User: The target is a single-stranded DNA-binding protein from Methanobrevibacter sp.

Target sequence: MGNINNIVLEGNLTAAAILSRWTDGTPYCRFTIANNESYKNQDGQWQDITSFIDCQVKGAYAEAMAKHLLKGRHVTVTGRIKQNRWTDDQQQKHSAIYIKVNEISLAPGSFTPKTETPDAGPVTGPEPTENFDDLDAGIPF

Starting binder: DEIIAKAKRLIERVQNPKLTYAQVEEIYRQAQALDDEYHALNPADDDDGDDPAQQLLNMLFSLINPAMAEAMKREAEDQ

Predicted structure:
């Protein structure tokens, strides 16, 4: 029993997640979500600020969700904040935080029935939201 | 060892202050591929290890996130 550590964060994936496996077979995904917020600055003008938050999920849940974690996909994650710390070859200390994901919810803003109908397994053919290749507007080089 | 060399090159590239957002995205994609290579060669670990390759990958990702934010900020200001 430790201290409370729970976070809920909404955002869009910056790149498609890649399903990895450790040598013992454990599935693993690492991905970054872009969380955007708007605020009114002191001059009365609206500004956007985007935070890029590292997320990690492993185990069977990572394997089940990886195919849905496409570039640009809108998600809500719940989990715990974790901290990595290390010292580099020049004896400089570093730290970074990430979310150890417990749950990923696909946002209901999609028009596909699949995101609102759990376990249905219905018509999946006409909506291309599961195929990300056509939505990659970035220049890959 | 190959992973270490690749990670060091990506770390060097991501420290360029003039990178565009698209260029940082490409570095991120390459870092993802490298991270996948690392997992394929190593057992699962719950803690940060003393493995130099894992340490460099952690450093690489820690540098990419602020580089994305900085590039996005610059491009918004140019519009």
């Amino acid at each position: 029993m430790g201290n409370i550590n729970n976070i809920v964060l909404e955002g869009n994936l910056t790149a498609a997640a890649i399903l990895s496996r450790w040598t013992d077979g454990t599935p693993y995904c690492r991905f970054t979500i872009a969380n955007n917020e708007s605020y009114k600055n002191q001059d009365g003008q609206w500004q956007d600020i985007t935070s890029f938050i590292d997320c990690q999920v492993k185990g069977a849940y990572a394997e089940a969700m990886a195919k849905h974690l496409l570039k640009g996909r809108h998600v809500t994650v719940t989990g715990r904040i974790k901290q990595n710390r290390w010292t580099d070859d020049q004896q400089q200390k570093h730290s970074a935080i990430y979310i150890k994901v417990n749950e990923i919810s696909l946002a209901p803003g999609s028009f596909t029935p699949k995101t609102e109908t759990p376990d249905a397994g219905p018509v999946t053919g006409p909506e291309p939201t599961e195929n990300f290749d056509d939505l990659d507007a970035g220049i890959p080089f | 060892d190959e992973i270490i060399a690749k990670a060091k090159r990506l770390i060097e590239r991501v420290q360029n202050p003039k990178l565009t957002y698209a260029q940082v995205e490409e570095i991120y994609r390459q870092a993802q591929a490298l991270d996948d290579e690392y997992h394929a060669l190593n057992p699962a670990d719950d803690d940060d290890g003393d493995d130099p390759a894992q340490q460099l990958l952690n450093m690489l990702f820690s540098l990419i996130n602020p580089a994305m934010a900085e590039a996005m900020k610059r491009e918004a200001e140019d519009q």

Model: All structures and binding outcomes here are computed, and none has been tested experimentally.

User: Is predicted binding impaired by H39M/A44Y?

Model: Yes, impaired. Binder H39 packs against target S20, W22 and Y28, and loop residue A44 against target W22. With a flexible methionine and a bulky tyrosine there, no reliable pose emerges. The starting design remains the running best.

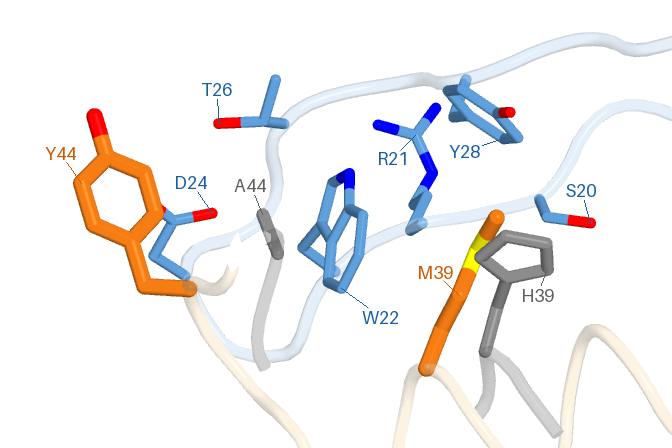
H39M/A44Y near target S20, W22 and Y28, with old side chains gray, new ones orange and target residues blue. The close-ups each come from a single predicted structure, whose polar contacts are dashed; the text goes by what most predictions agree on, which may be fewer bonds.

User: Which way does predicted binding move with D36N/Y38Q?

Model: Neither way, so the pair is dropped. In binder helix 2, N36 keeps the aspartate's hydrogen bond to target S20, suggesting that the charge is dispensable. Q38 gives up the tyrosine's packing on target W22, while binder A44 gains target T26 and H39 loses S20.

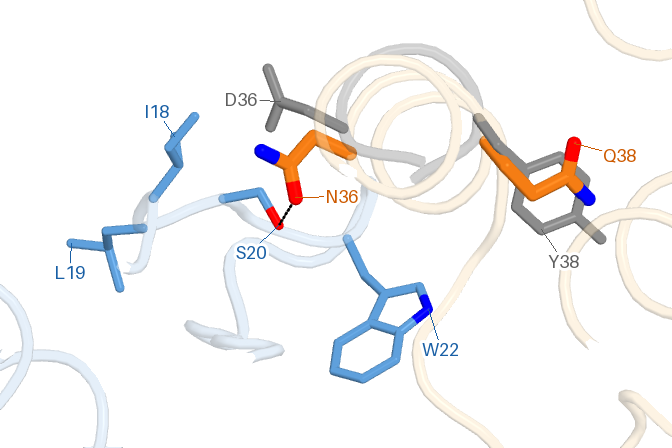
D36N/Y38Q near target S20 and W22.

User: Is S62N/M72Q expected to bind more tightly or more loosely than the running best?

Model: More tightly, and both helix 3 substitutions carry forward. Binder S62 only grazes the target, whereas the longer N62 packs on target A96 and hydrogen-bonds to the I97 backbone. Binder N58 also gains hydrogen bonds to target Q56 and N84. These additions plausibly outweigh the packing on target T50 and F52 given up with M72.

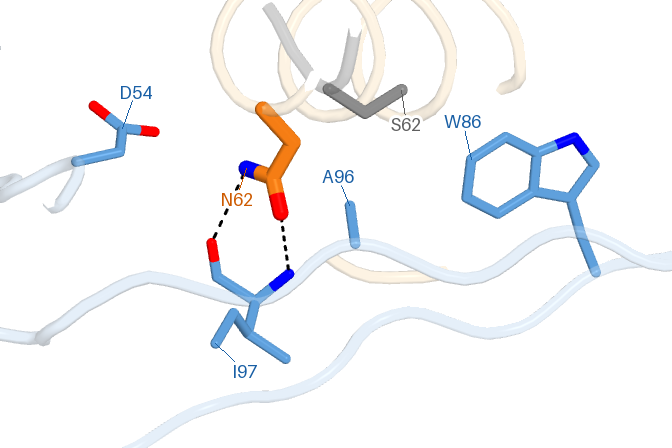
S62N near target A96 and I97.

User: Does A44G/D48L impair modelled binding?

Model: Yes, severely, and no dependable pose remains. Binder A44 packs on target W22 and T26, and D48 hydrogen-bonds to target Y98. Glycine removes the methyl group and may loosen the loop, while leucine's side chain cannot hydrogen-bond. Either could be responsible.

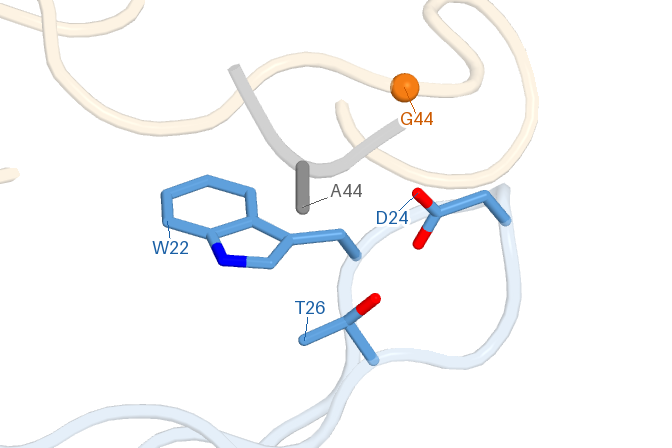
A44G near target W22 and T26.

User: For Q55R/A76R, what is the direction of any predicted change?

Model: Upward: binding improves, and this becomes the running best. In binder helix 3, R55 lies against target W86 as the glutamine does, and position 76 has no lasting contact either way. Arginine can stack well on aromatic rings, but the contacts leave the gain unexplained.

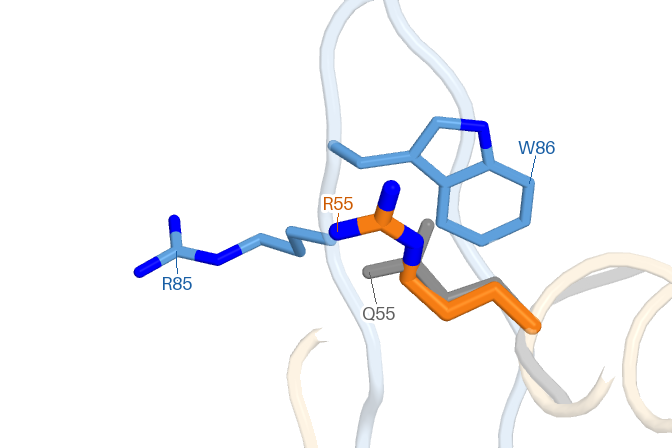
Q55R near target R85 and W86.

User: Should E25M/Q72R bind more tightly or more loosely?

Model: Far more loosely, by prediction, with no trustworthy pose. Binder E25 forms a salt bridge with target K71 that methionine cannot replace. Binder Q72 only brushes target T50 and F52, so the lost charge pair is the more obvious suspect, though unproven.

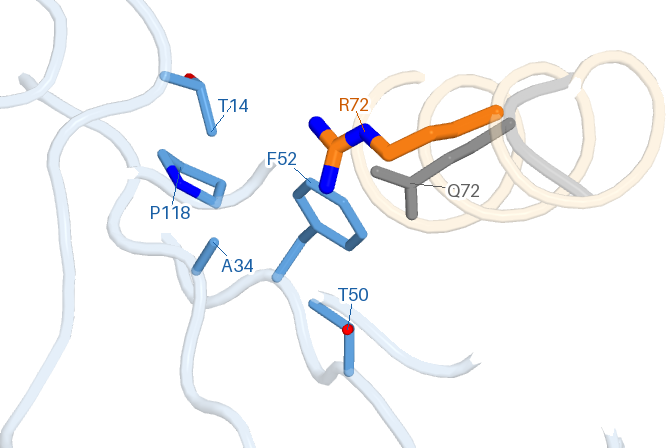
Q72R, overlaid on the earlier pose, near target T50 and F52.

User: Is computed binding impaired by H39Q/N65I?

Model: Yes, greatly; the binder finds no convincing placement. Its H39 packs against target W22 and Y28, and its N65 both packs on target F52 and hydrogen-bonds to that residue's backbone. Glutamine lacks the ring and isoleucine the amide, so two separate anchors may suffer.

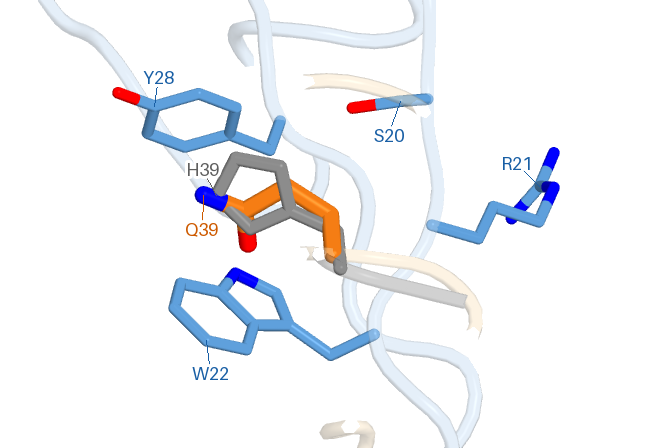
H39Q, overlaid on the earlier pose, near target W22 and Y28.

User: In which direction does A44I/N62I shift predicted binding?

Model: Steeply downward, leaving the pose uncertain. Isoleucine may crowd the spot where binder A44 meets target W22 and T26. At binder position 62, it cannot reproduce the asparagine's hydrogen bond to the backbone of target I97.

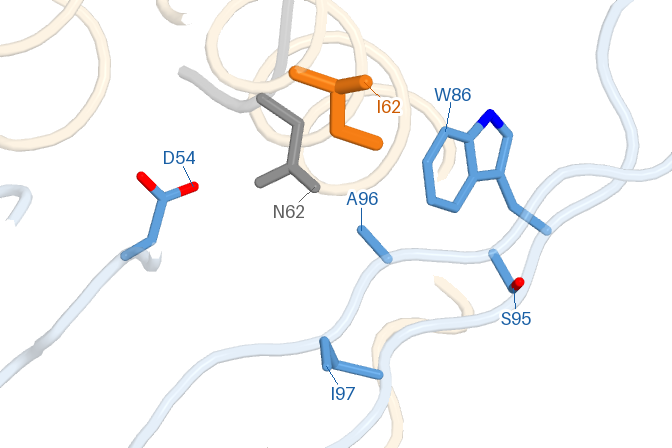
N62I near target A96 and I97.

User: Is H39Y/D48W modelled as tighter or looser than the running best?

Model: Looser. Binder Y39 still packs on target W22 and Y28 and adds a hydrogen bond to the latter, but the backbone hydrogen bond to target T23 disappears. In the binder loop, D48 skims target K82 and W48 skims K100. Losing a negative charge near these lysines may contribute.

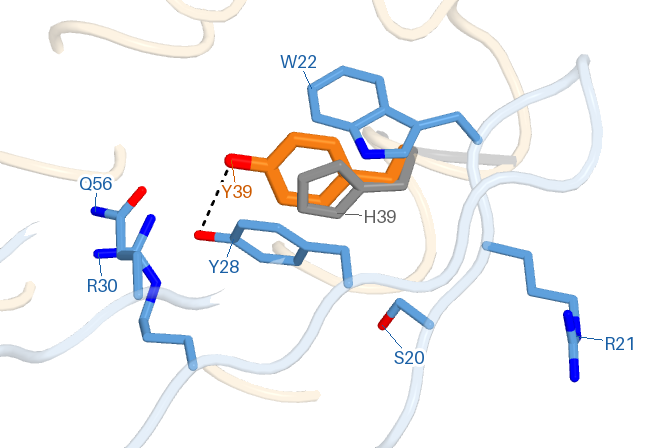
H39Y near target W22 and Y28.

User: Does P43I/R55K impair expected binding?

Model: Yes, heavily. Binder position 43 stays at the fringe of target W22 and T23, while K55 keeps target W86 and adds packing and a backbone hydrogen bond at R85. Binder A44 loses target T26. The contacts hardly explain so large a drop; the loop may need proline's rigidity, or W86 may suit arginine better.

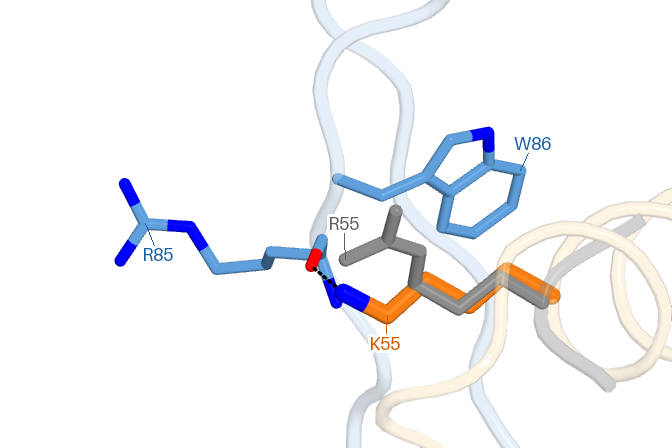
R55K near target R85 and W86.

User: Which way does computed binding go with Y28Q/A44M?

Model: Sharply down, with no reliable pose. The binder's Y28, in helix 2, packs on target A15 and T32 and hydrogen-bonds to T32. Glutamine offers polarity without the broad ring, and methionine may be too large for binder A44's place against target W22.

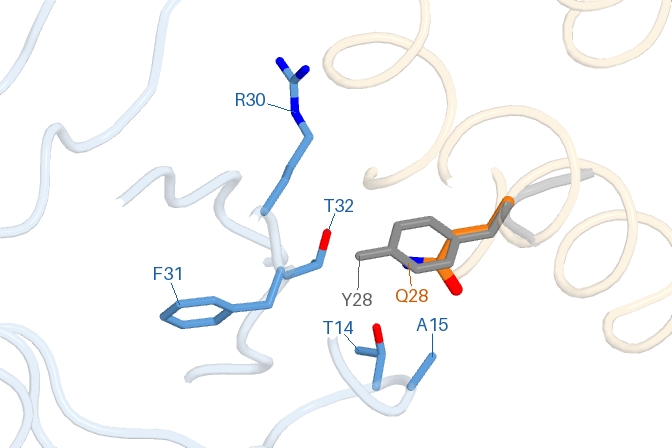
Y28Q, overlaid on the earlier pose, near target A15 and T32.

User: Is A40E/D48E predicted to hold the target more tightly or more loosely?

Model: Much more loosely, and the pose is unresolved. Binder A40 only grazes target R21 and T23, and D48 only grazes K82, so the contacts explain little. Glutamate keeps the charge at 48, which points to side-chain length there or to crowding at 40.

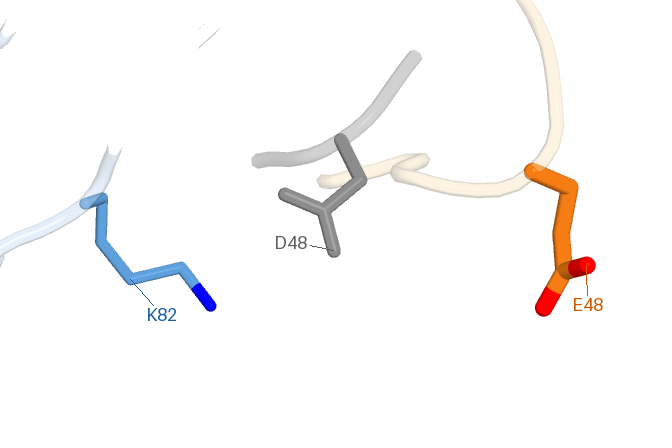
D48E, overlaid on the earlier pose, near target K82.

User: Is modelled binding impaired by L41Q/Q54M?

Model: Not at all; it is enhanced, and both substitutions join the running best. Binder position 41 still just brushes target T23, while 54 shifts its light contact from target W22 to Y28, R30 and Q56. Binder D35 gains packing on target R30, and M68 loses T14. The benefit may be indirect.

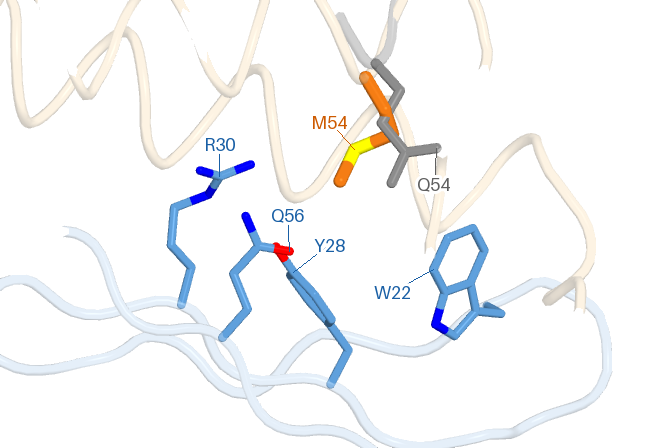
Q54M near target Y28, R30 and Q56.

User: What direction does predicted binding take with I4E/D50K?

Model: Strongly downward, and the pose shifts. Binder loop residue D50 hydrogen-bonds to target N84, whereas K50 makes no lasting contact. Binder D48 also loses its salt bridge to target K82, and N58 its packing on Y98. Position 4 stays off the target, though glutamate there might disturb helix 1's packing within the binder.

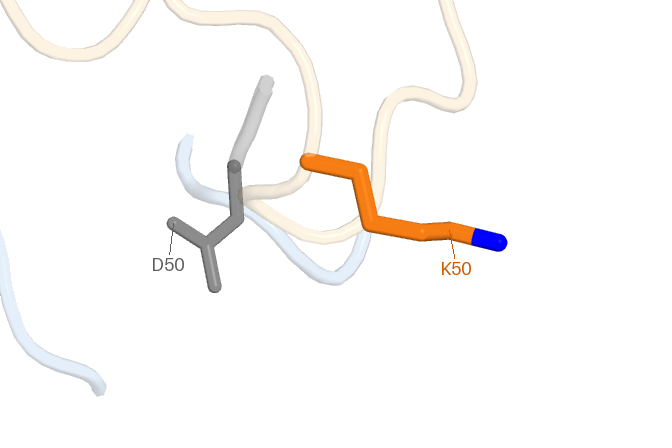
D50K, with the old binder overlaid on the new pose and no target residue near enough to draw.

User: Is D36E/L57K expected to bind more tightly or more loosely?

Model: More loosely. The longer binder E36 trades the hydrogen bond to target S20 for packing on I18. Binder K57 places a positive charge near target R30, which the leucine merely brushes, and binder D35 loses its packing there. Repulsion and the lost bond plausibly outweigh small gains, such as binder H39 hydrogen-bonding to S20.

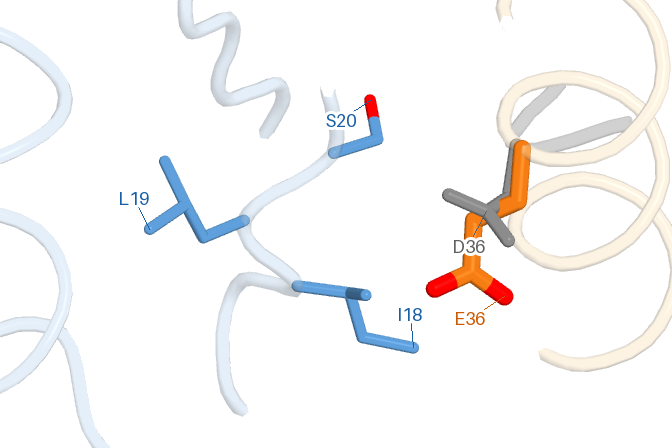
D36E near target I18 and S20.

User: Does E25D/F61M impair computed binding?

Model: Yes, drastically, and no credible pose is found. Binder F61 packs on target R30, and methionine lacks the flat aromatic face that suits arginine. Binder E25 is now only marginally in touch with target K71, but the shorter aspartate cannot be ruled out as a cause.

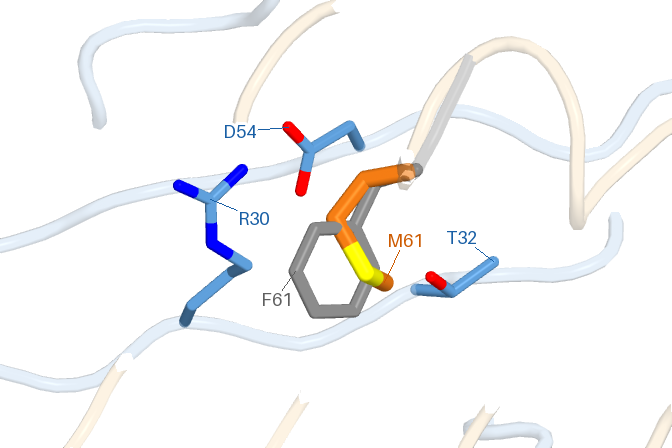
F61M, overlaid on the earlier pose, near target R30.

User: For Q32N/Q41R, which way does predicted binding change?

Model: Far downward, without a dependable pose. Binder Q32 hydrogen-bonds to the backbone of target A16 and packs on I18; asparagine may be too short to do both. Binder Q41 only skims target T23, although arginine there adds bulk and charge.

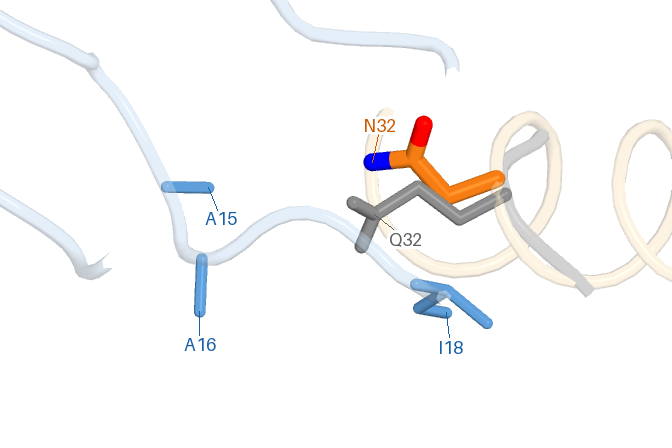
Q32N, overlaid on the earlier pose, near target A16 and I18.

User: Which design is best overall, and what does this target want?

Model: The best carries L41Q/Q54M/Q55R/S62N/M72Q/A76R. It is predicted to bind far better than the start, with a confidently modelled interface.

Final binder: DEIIAKAKRLIERVQNPKLTYAQVEEIYRQAQALDDEYHAQNPADDDDGDDPAMRLLNMLFNLINPAMAEAQKREREDQ

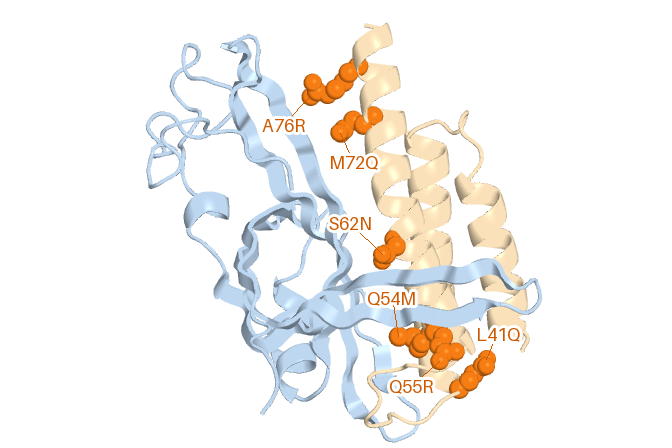
The final complex, with the target pale blue, the binder pale orange and side chains that differ from the start as orange spheres.

Because substitutions come in pairs, each position's role is an inference. In binder helix 2, the predictions favor tyrosine at 28 against target A15 and T32, glutamine at 32 reaching the A16 backbone, and aspartate at 35 pairing with R30. They also favor a short hydrogen-bonding side chain at 36 for target S20 and histidine at 39 against target W22 and Y28. Binder Y38 appears replaceable.

In the binder loop, they favor keeping P43, a small alanine at 44 against target W22, and aspartates at 48 and 50 facing target K82, K100 and N84.

In helix 3, they favor binder R55 and M59 on target W86, an aromatic F61 on target R30, and asparagines at 58, 62 and 65. The first of these bonds to target R30, Q56 and N84, and the others to the backbone at I97 and F52.

The predictions disfavor variants that resize binder A44, replace H39 or E25, remove the loop's aspartates, swap backbone-bonding asparagines for isoleucine, or bring positive charge near target R30.